Researcher: Which surface does this minibinder cover? The target is a nucleotidyltransferase domain-containing protein from Phycisphaerales.

Target sequence: MGQRNNMLVINGVSFDLDAISSLCRRAGVVRAYLFGSILTDRFTPQSDVDILVETDADHRPGLLALGGLQMDLSELVGRTVHLSMLSGVPMEDRRRLLSGARVLDAA

Starting binder: SEEEEEEEEAEEEVRTLQRLARRAERLRNGESRLARMAPNALRILMRVGRGDPDFWEAFREIYRALEEILRRNQ

Predicted starting complex, target first:
């Protein structure tokens, strides 16, 4: 069923891209990215996983739906996931943040 | 002052929401997805902060969800 065909492994953490894409789509998220320590050598077994999400400006999911996504992603990944919204990132920081981010895209 | 009173009222509203979330968490029975989602939604709300124009709409969304959880468990 493709459970092991589309895995991204970074710093010892496995990301099932098909499952992540399905969860994001159901929650109204149009794109998700890894950012933060997970992409660096500062990541530890105690580190949380930072995920940045983009939502459709015209059809934004409510915070309860995003809370459900955060919960589901944490269970899927096996670590605490912290969701951040791109709209909440200061404009001057967005290009830098995205240039270092890794998209969570089911190819 | 009027600004001081407004800030105190906002802080009390946030404390009220946090108390409701703790009560709902204590009712955790694994069968209510809504009860499990609300703490995650509250954490997102706290990161957004009161300065965000959508804060109070989101606050009310979470508040209604928590009230429903608590009402159902009476």

Modeller: Its second and third helices cover a helical stretch of the target from Leu63 to Asp72, the preceding loop and a nearby strand around Leu83. Everything here about structures and binding comes from computational prediction, not measurement. Each trial mutates the binder and is compared with the reference, the best design so far.

Researcher: The first trial combines Arg33Lys, Ile44Trp and Glu61Gln. What do the original residues touch?

Modeller: On the target, Arg33 meets Met71 and forms a salt bridge with Asp72, while Ile44 rests against Leu63, Leu66 and Gln70. Glu61 touches Gly62 and Leu64 and hydrogen-bonds to the Leu63 backbone. Predicted binding is much weaker, and no reliable pose emerges. Tryptophan may be too bulky, but any of the three could be responsible.

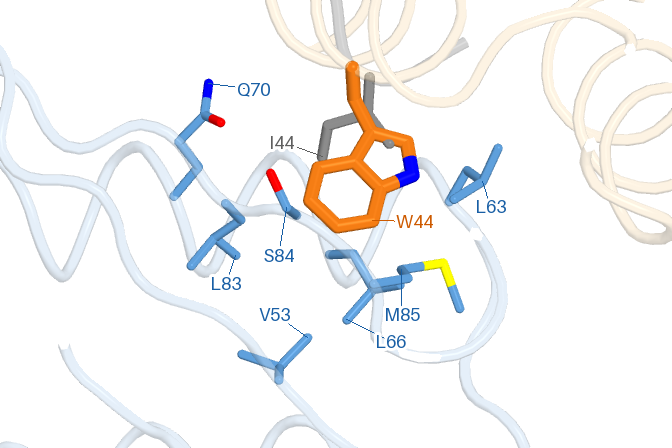
Ile44Trp near target Leu63, Leu66 and Gln70, with the old side chain gray, the new one orange and target residues blue. Here and below, any dashes link polar atoms that lie close in one sampled model; some don't hold up in repeat predictions, and the text doesn't count them.

Researcher: What about Arg33Phe alone, at the contact with target Met71 and Asp72?

Modeller: Predicted binding is far weaker, with the binder's placement uncertain. Phenylalanine could lie against methionine but cannot pair with aspartate, so the lost charge probably matters.

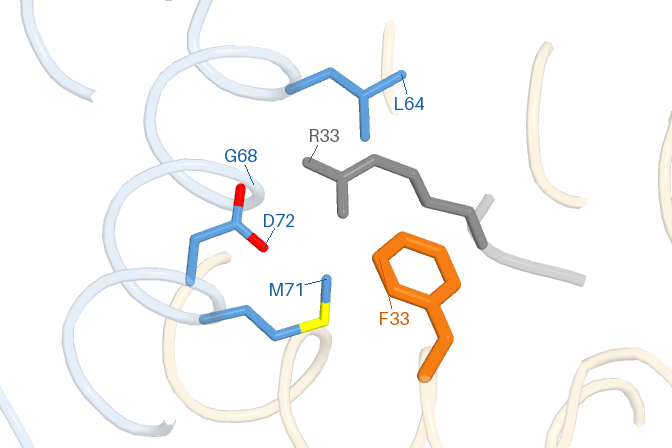
Arg33Phe, overlaid on the reference pose, near target Met71 and Asp72.

Researcher: And Met37Tyr?

Modeller: Met37 lies against target Leu64 and Gly68. Tyrosine makes predicted binding much weaker and leaves no dependable pose. Glycine lets a neighbouring helix approach closely, and flexible methionine may fit that narrow space better than a rigid ring.

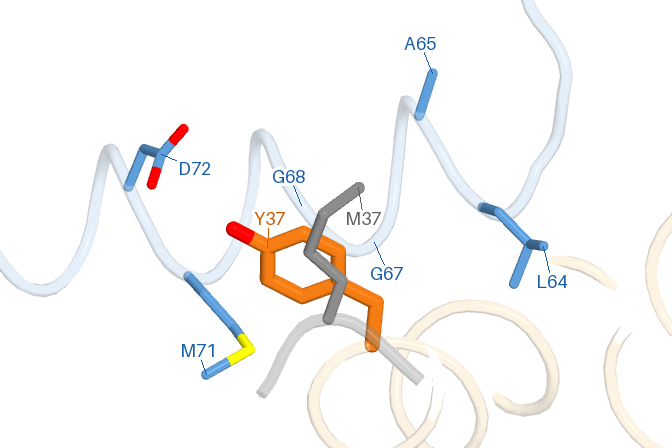
Met37Tyr beside target Leu64, Gly67 and Gly68.

Researcher: How does Arg47Ile fare?

Modeller: Arg47 hydrogen-bonds to target Gln70 and the Leu83 backbone. The variant has much weaker predicted binding and no settled position. Isoleucine's side chain cannot hydrogen-bond, which suggests this spot needs a polar group.

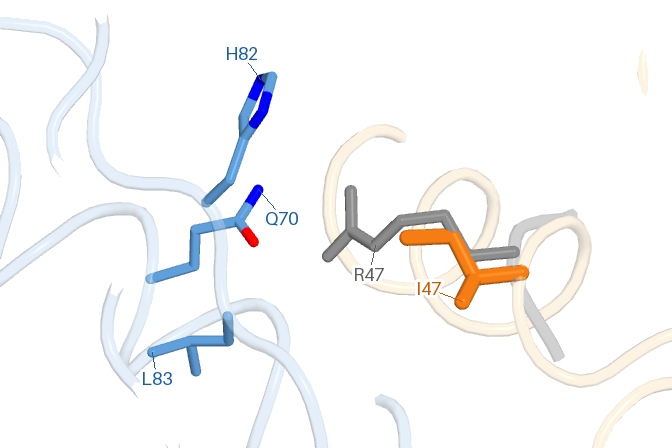
Arg47Ile near target Gln70, His82 and Leu83.

Researcher: Leu45 touches target Leu63. What happens with Leu45Val?

Modeller: Predicted binding becomes far weaker, and the pose is unreliable. Valine is shorter and less suited to helices, so it may miss Leu63 or unsettle the binder.

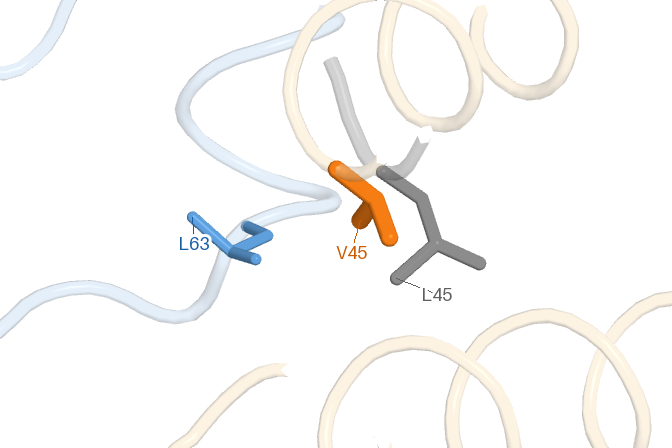
Leu45Val beside target Leu63.

Researcher: Suppose Arg33Lys, Leu45Arg and Val48Ala come together.

Modeller: Arg33 meets target Met71 and Asp72, Leu45 meets Leu63, and Val48 grazes Met85. Again predicted binding is much weaker, without a trustworthy pose. A charge against hydrophobic Leu63 is a plausible cause, though it isn't isolated.

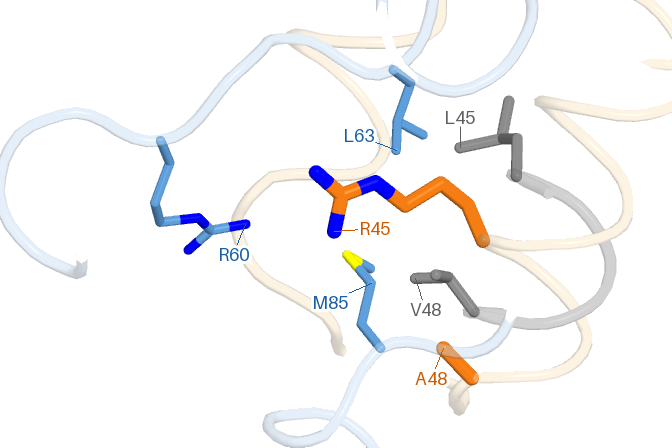
Leu45Arg and Val48Ala, overlaid on the reference pose, near target Arg60, Leu63 and Met85.

Researcher: What about Arg36Val, Asn40Glu and Arg43Asn?

Modeller: Arg36 leans on target Met71. Asn40 touches Gly67 and Met71 and hydrogen-bonds to Gln70, which Arg43 just brushes. Together the mutations give far weaker predicted binding and no clear placement. Glutamate is longer than asparagine and lacks its hydrogen-bond donor, so it may fit poorly, but both arginines are also gone.

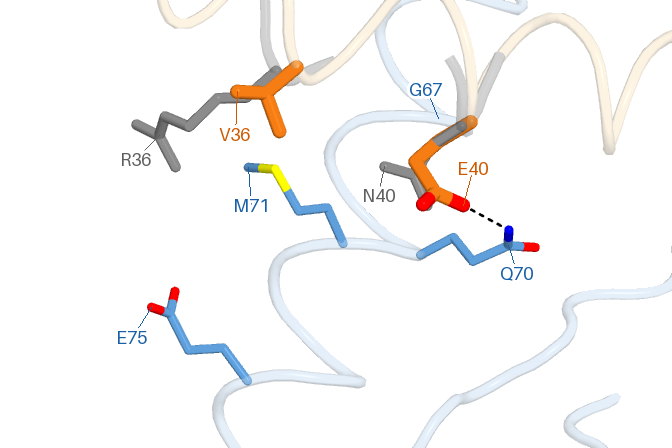
Asn40Glu and Arg36Val near target Gly67, Gln70 and Met71.

Researcher: Ala58 sits in the third helix against target Leu63. What does Ala58Gly do?

Modeller: Predicted binding is stronger, and this becomes the reference. Gly58 makes only faint contact with Leu63. Glycine usually destabilizes helices, but removing the methyl group may let the surrounding side chains settle better.

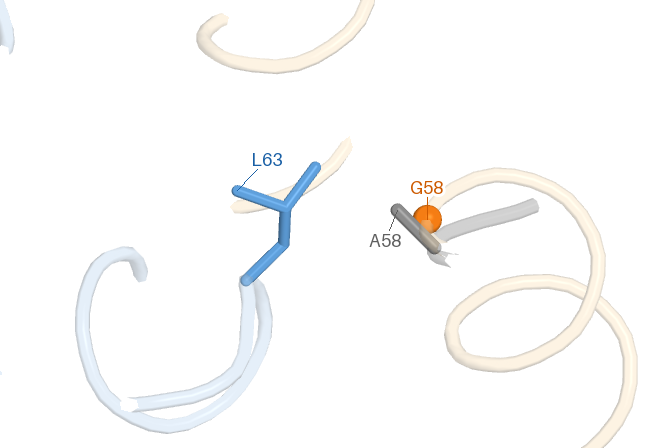
Ala58Gly beside target Leu63.

Researcher: On that background, how about Ile44Tyr?

Modeller: Ile44 now touches target Leu66 and Gln70. With tyrosine, predicted binding is much weaker and the pose doubtful. This single mutation suggests there is little room for a large ring, consistent with the earlier tryptophan variant.

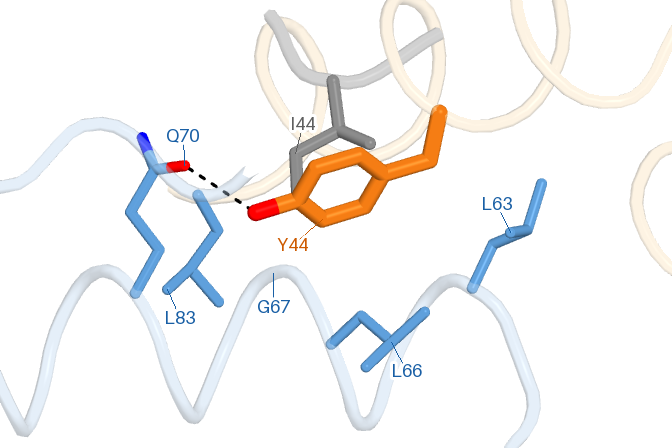
Ile44Tyr among target Leu63, Leu66 and Gln70.

Researcher: And Val48Leu?

Modeller: Val48, in the loop after the second helix, only skims target Met85. Leucine gives stronger predicted binding and is carried forward. It contacts both Leu63 and Met85, so its extra length probably fills a hydrophobic gap.

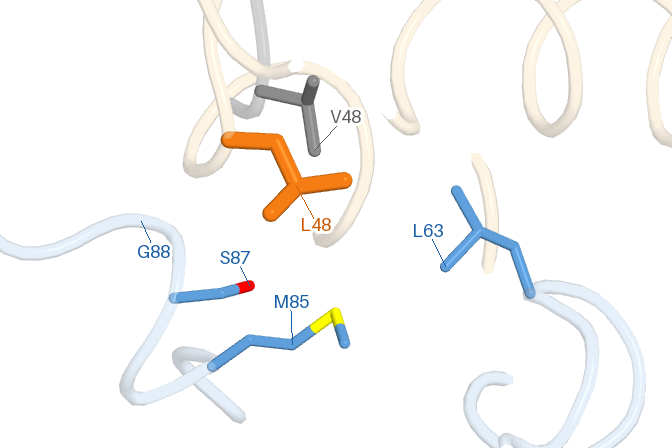
Val48Leu near target Leu63 and Met85.

Researcher: What if Leu45Phe is paired with Gly58Pro?

Modeller: Leu45 rests on target Leu63, and Gly58 lightly touches it. Predicted binding is far weaker, with no convincing pose. Phenylalanine could crowd Leu63 and proline could disrupt the third helix, but their effects cannot be separated.

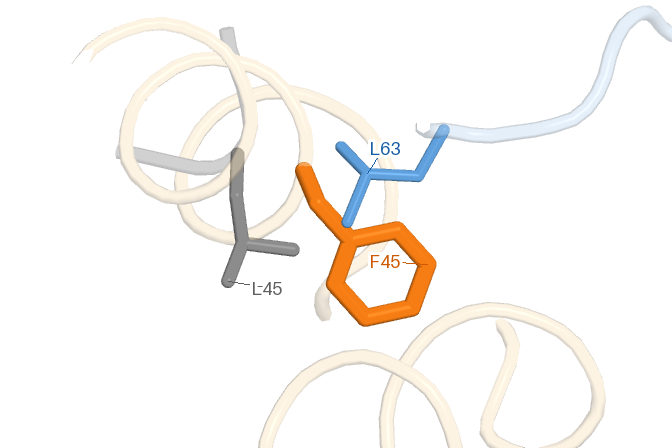
Leu45Phe beside target Leu63.

Researcher: What does the charge reversal Arg47Glu do?

Modeller: In the current reference, Arg47 lies against target His82. Predicted binding is about the same, so the reference stays. Glu47 hydrogen-bonds to His82 and Ser84. Binder Met37 and Asn40 gain contacts with target Gly67, and binder Arg43 bonds to Gln70. Meanwhile, Asn40 loses target Met71, and Ile44 loses Gln70 and Leu83. These changes may cancel out. Given the isoleucine result, polarity seems more important here than positive charge.

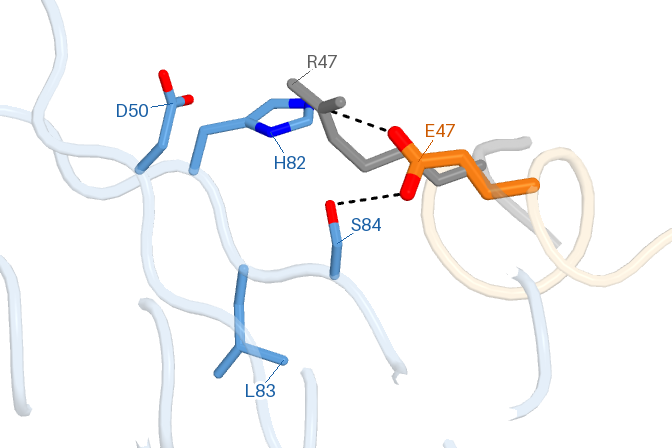
Arg47Glu near target His82, Leu83 and Ser84.

Researcher: Ala38 just grazes target Leu64. How does Ala38Glu fare?

Modeller: It leaves predicted binding much weaker and the placement uncertain. There is little contact to lose, so the likelier problem is a larger, charged group beside a hydrophobic side chain.

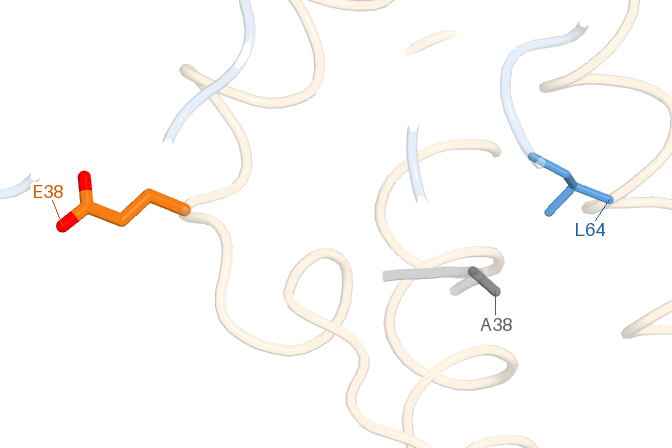
Ala38Glu, overlaid on the reference pose, beside target Leu64.

Researcher: And Leu34Val?

Modeller: Leu34 also has only marginal contact with target Leu64 in this reference. Predicted binding is essentially unchanged, and the mutation is not kept. Val34 and binder Ile62 both meet Leu64, while binder Ala65 leaves it and binder Arg36 loses a salt bridge to target Glu75. Either hydrophobic residue appears adequate.

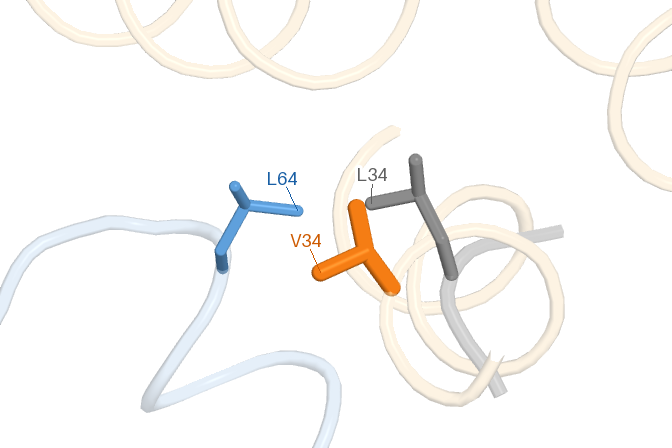
Leu34Val beside target Leu64.

Researcher: What about Thr16Ile in the first helix?

Modeller: Thr16 has no persistent target contact. Predicted binding stays much the same, so the reference stands. Ile16 makes no lasting contact either, which probably explains the tolerance, although binder Leu48 loses target Leu63.

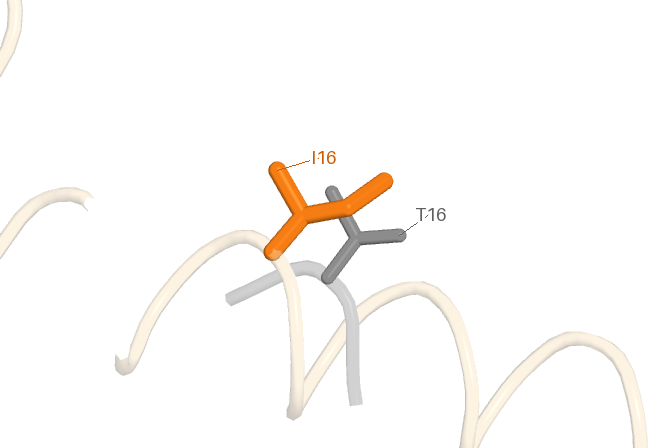
Thr16Ile, with no target residue close enough to show.

Researcher: Suppose Arg47Glu is combined with Ala35Val and Asp52Asn.

Modeller: Ala35 has no regular target contact, Arg47 touches His82, and Asp52, in the loop, brushes Ser87 and Gly88. The combination has stronger predicted binding, so all three enter the reference. Glu47 hydrogen-bonds to target Ser84 and Asn52 to the Ser87 backbone, while Val35 stays clear.

Elsewhere, binder Met37 and Asn40 gain target Gly67, and binder Glu57 pairs with target Arg60. Binder Arg36, Asn40 and Ile44 lose target Glu75, Met71 and Gln70, respectively. Arg47Glu alone was neutral, so its companions or the combination presumably matter. Asparagine's amide, which can donate a hydrogen bond, is one candidate.

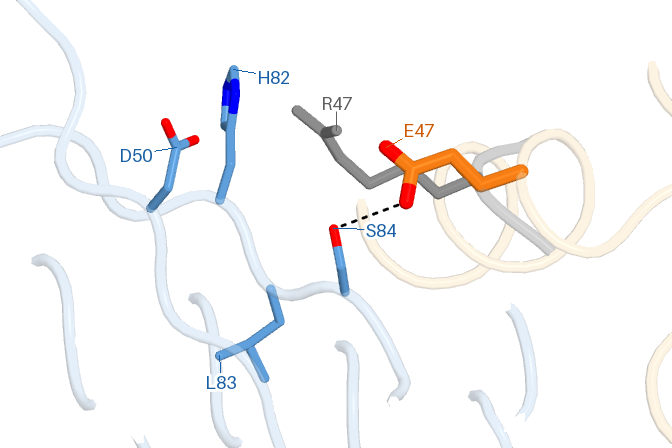
Arg47Glu near target His82, Leu83 and Ser84.

Researcher: What happens with Phe59Val in the third helix?

Modeller: Phe59 makes no consistent target contact. Predicted binding is stronger with valine, which is carried forward. Val59 also has no stable contact, and binder Glu57 loses its salt bridge to target Arg60. The contacts don't explain the gain, though packing within the binder might.

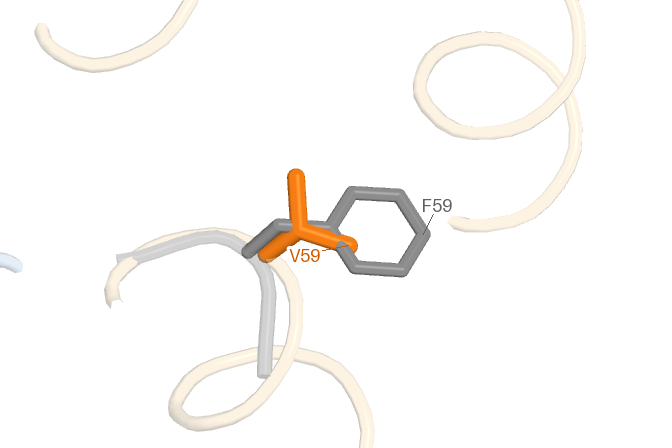
Phe59Val, with no target residue close enough to show.

Researcher: And Leu42Ile with Gly49Pro?

Modeller: Neither Leu42, in the second helix, nor Gly49, in the loop, reliably touches the target. The pair yields stronger predicted binding and becomes the reference. Pro49 rests on target Gly88, while Ile42 stays off the interface. Binder Glu57 regains target Arg60, and binder Leu48 loses target Leu63. Proline may stiffen the loop as well as adding contact, but neither mutation is tested alone.

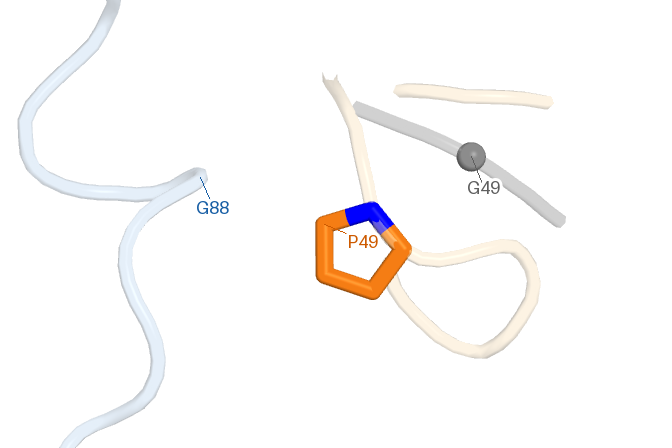
Gly49Pro beside target Gly88.

Researcher: Which design is best overall?

Modeller: That one, carrying Ala35Val, Leu42Ile, Arg47Glu, Val48Leu, Gly49Pro, Asp52Asn, Ala58Gly and Phe59Val. Its predicted binding is far stronger than the starting design's, and its interface is modelled with confidence.

Final binder: SEEEEEEEEAEEEVRTLQRLARRAERLRNGESRLVRMAPNAIRILMELPRGNPDFWEGVREIYRALEEILRRNQ

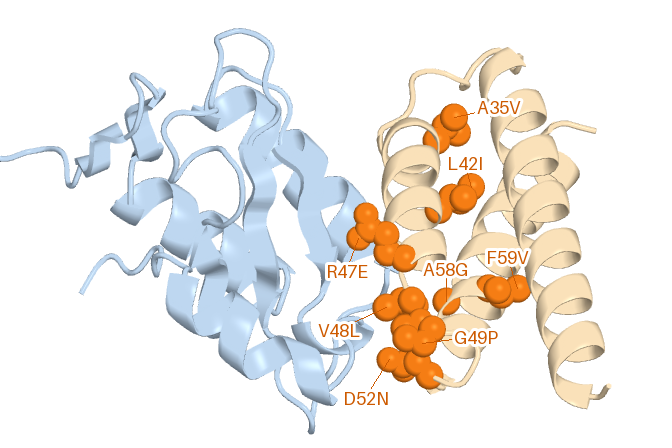
The final complex, with the target pale blue, the binder pale orange and side chains that differ from the start as orange spheres.

Researcher: So what does this target want from a binder?

Modeller: The predictions favor closely fitted, non-aromatic hydrophobic side chains over target Leu63, Leu64, Leu66, Gly67 and Gly68, supplied by binder Met37, Ala41, Ile44, Leu45 and Ile62. Polar groups surround them: binder Arg33 pairs with target Asp72, Asn40 bonds to Gln70, Glu61 bonds to the Leu63 and Leu64 backbone, and Asp54 and Glu57 pair with Arg60.

Toward the target strand and beyond, they favor a hydrogen-bonding residue at binder position 47 and leucine at 48 against target Met85. Binder Pro49 and Asn52 extend the interface to target Gly88 and Ser87, though each is tested only in combination. Smaller residues are preferred at binder positions 58 and 59.

The clearest things to avoid in the binder, by these predictions, are tyrosine at 37 or 44, glutamate at 38, shortening Leu45 to valine, and hydrophobic replacements such as phenylalanine at 33 or isoleucine at 47.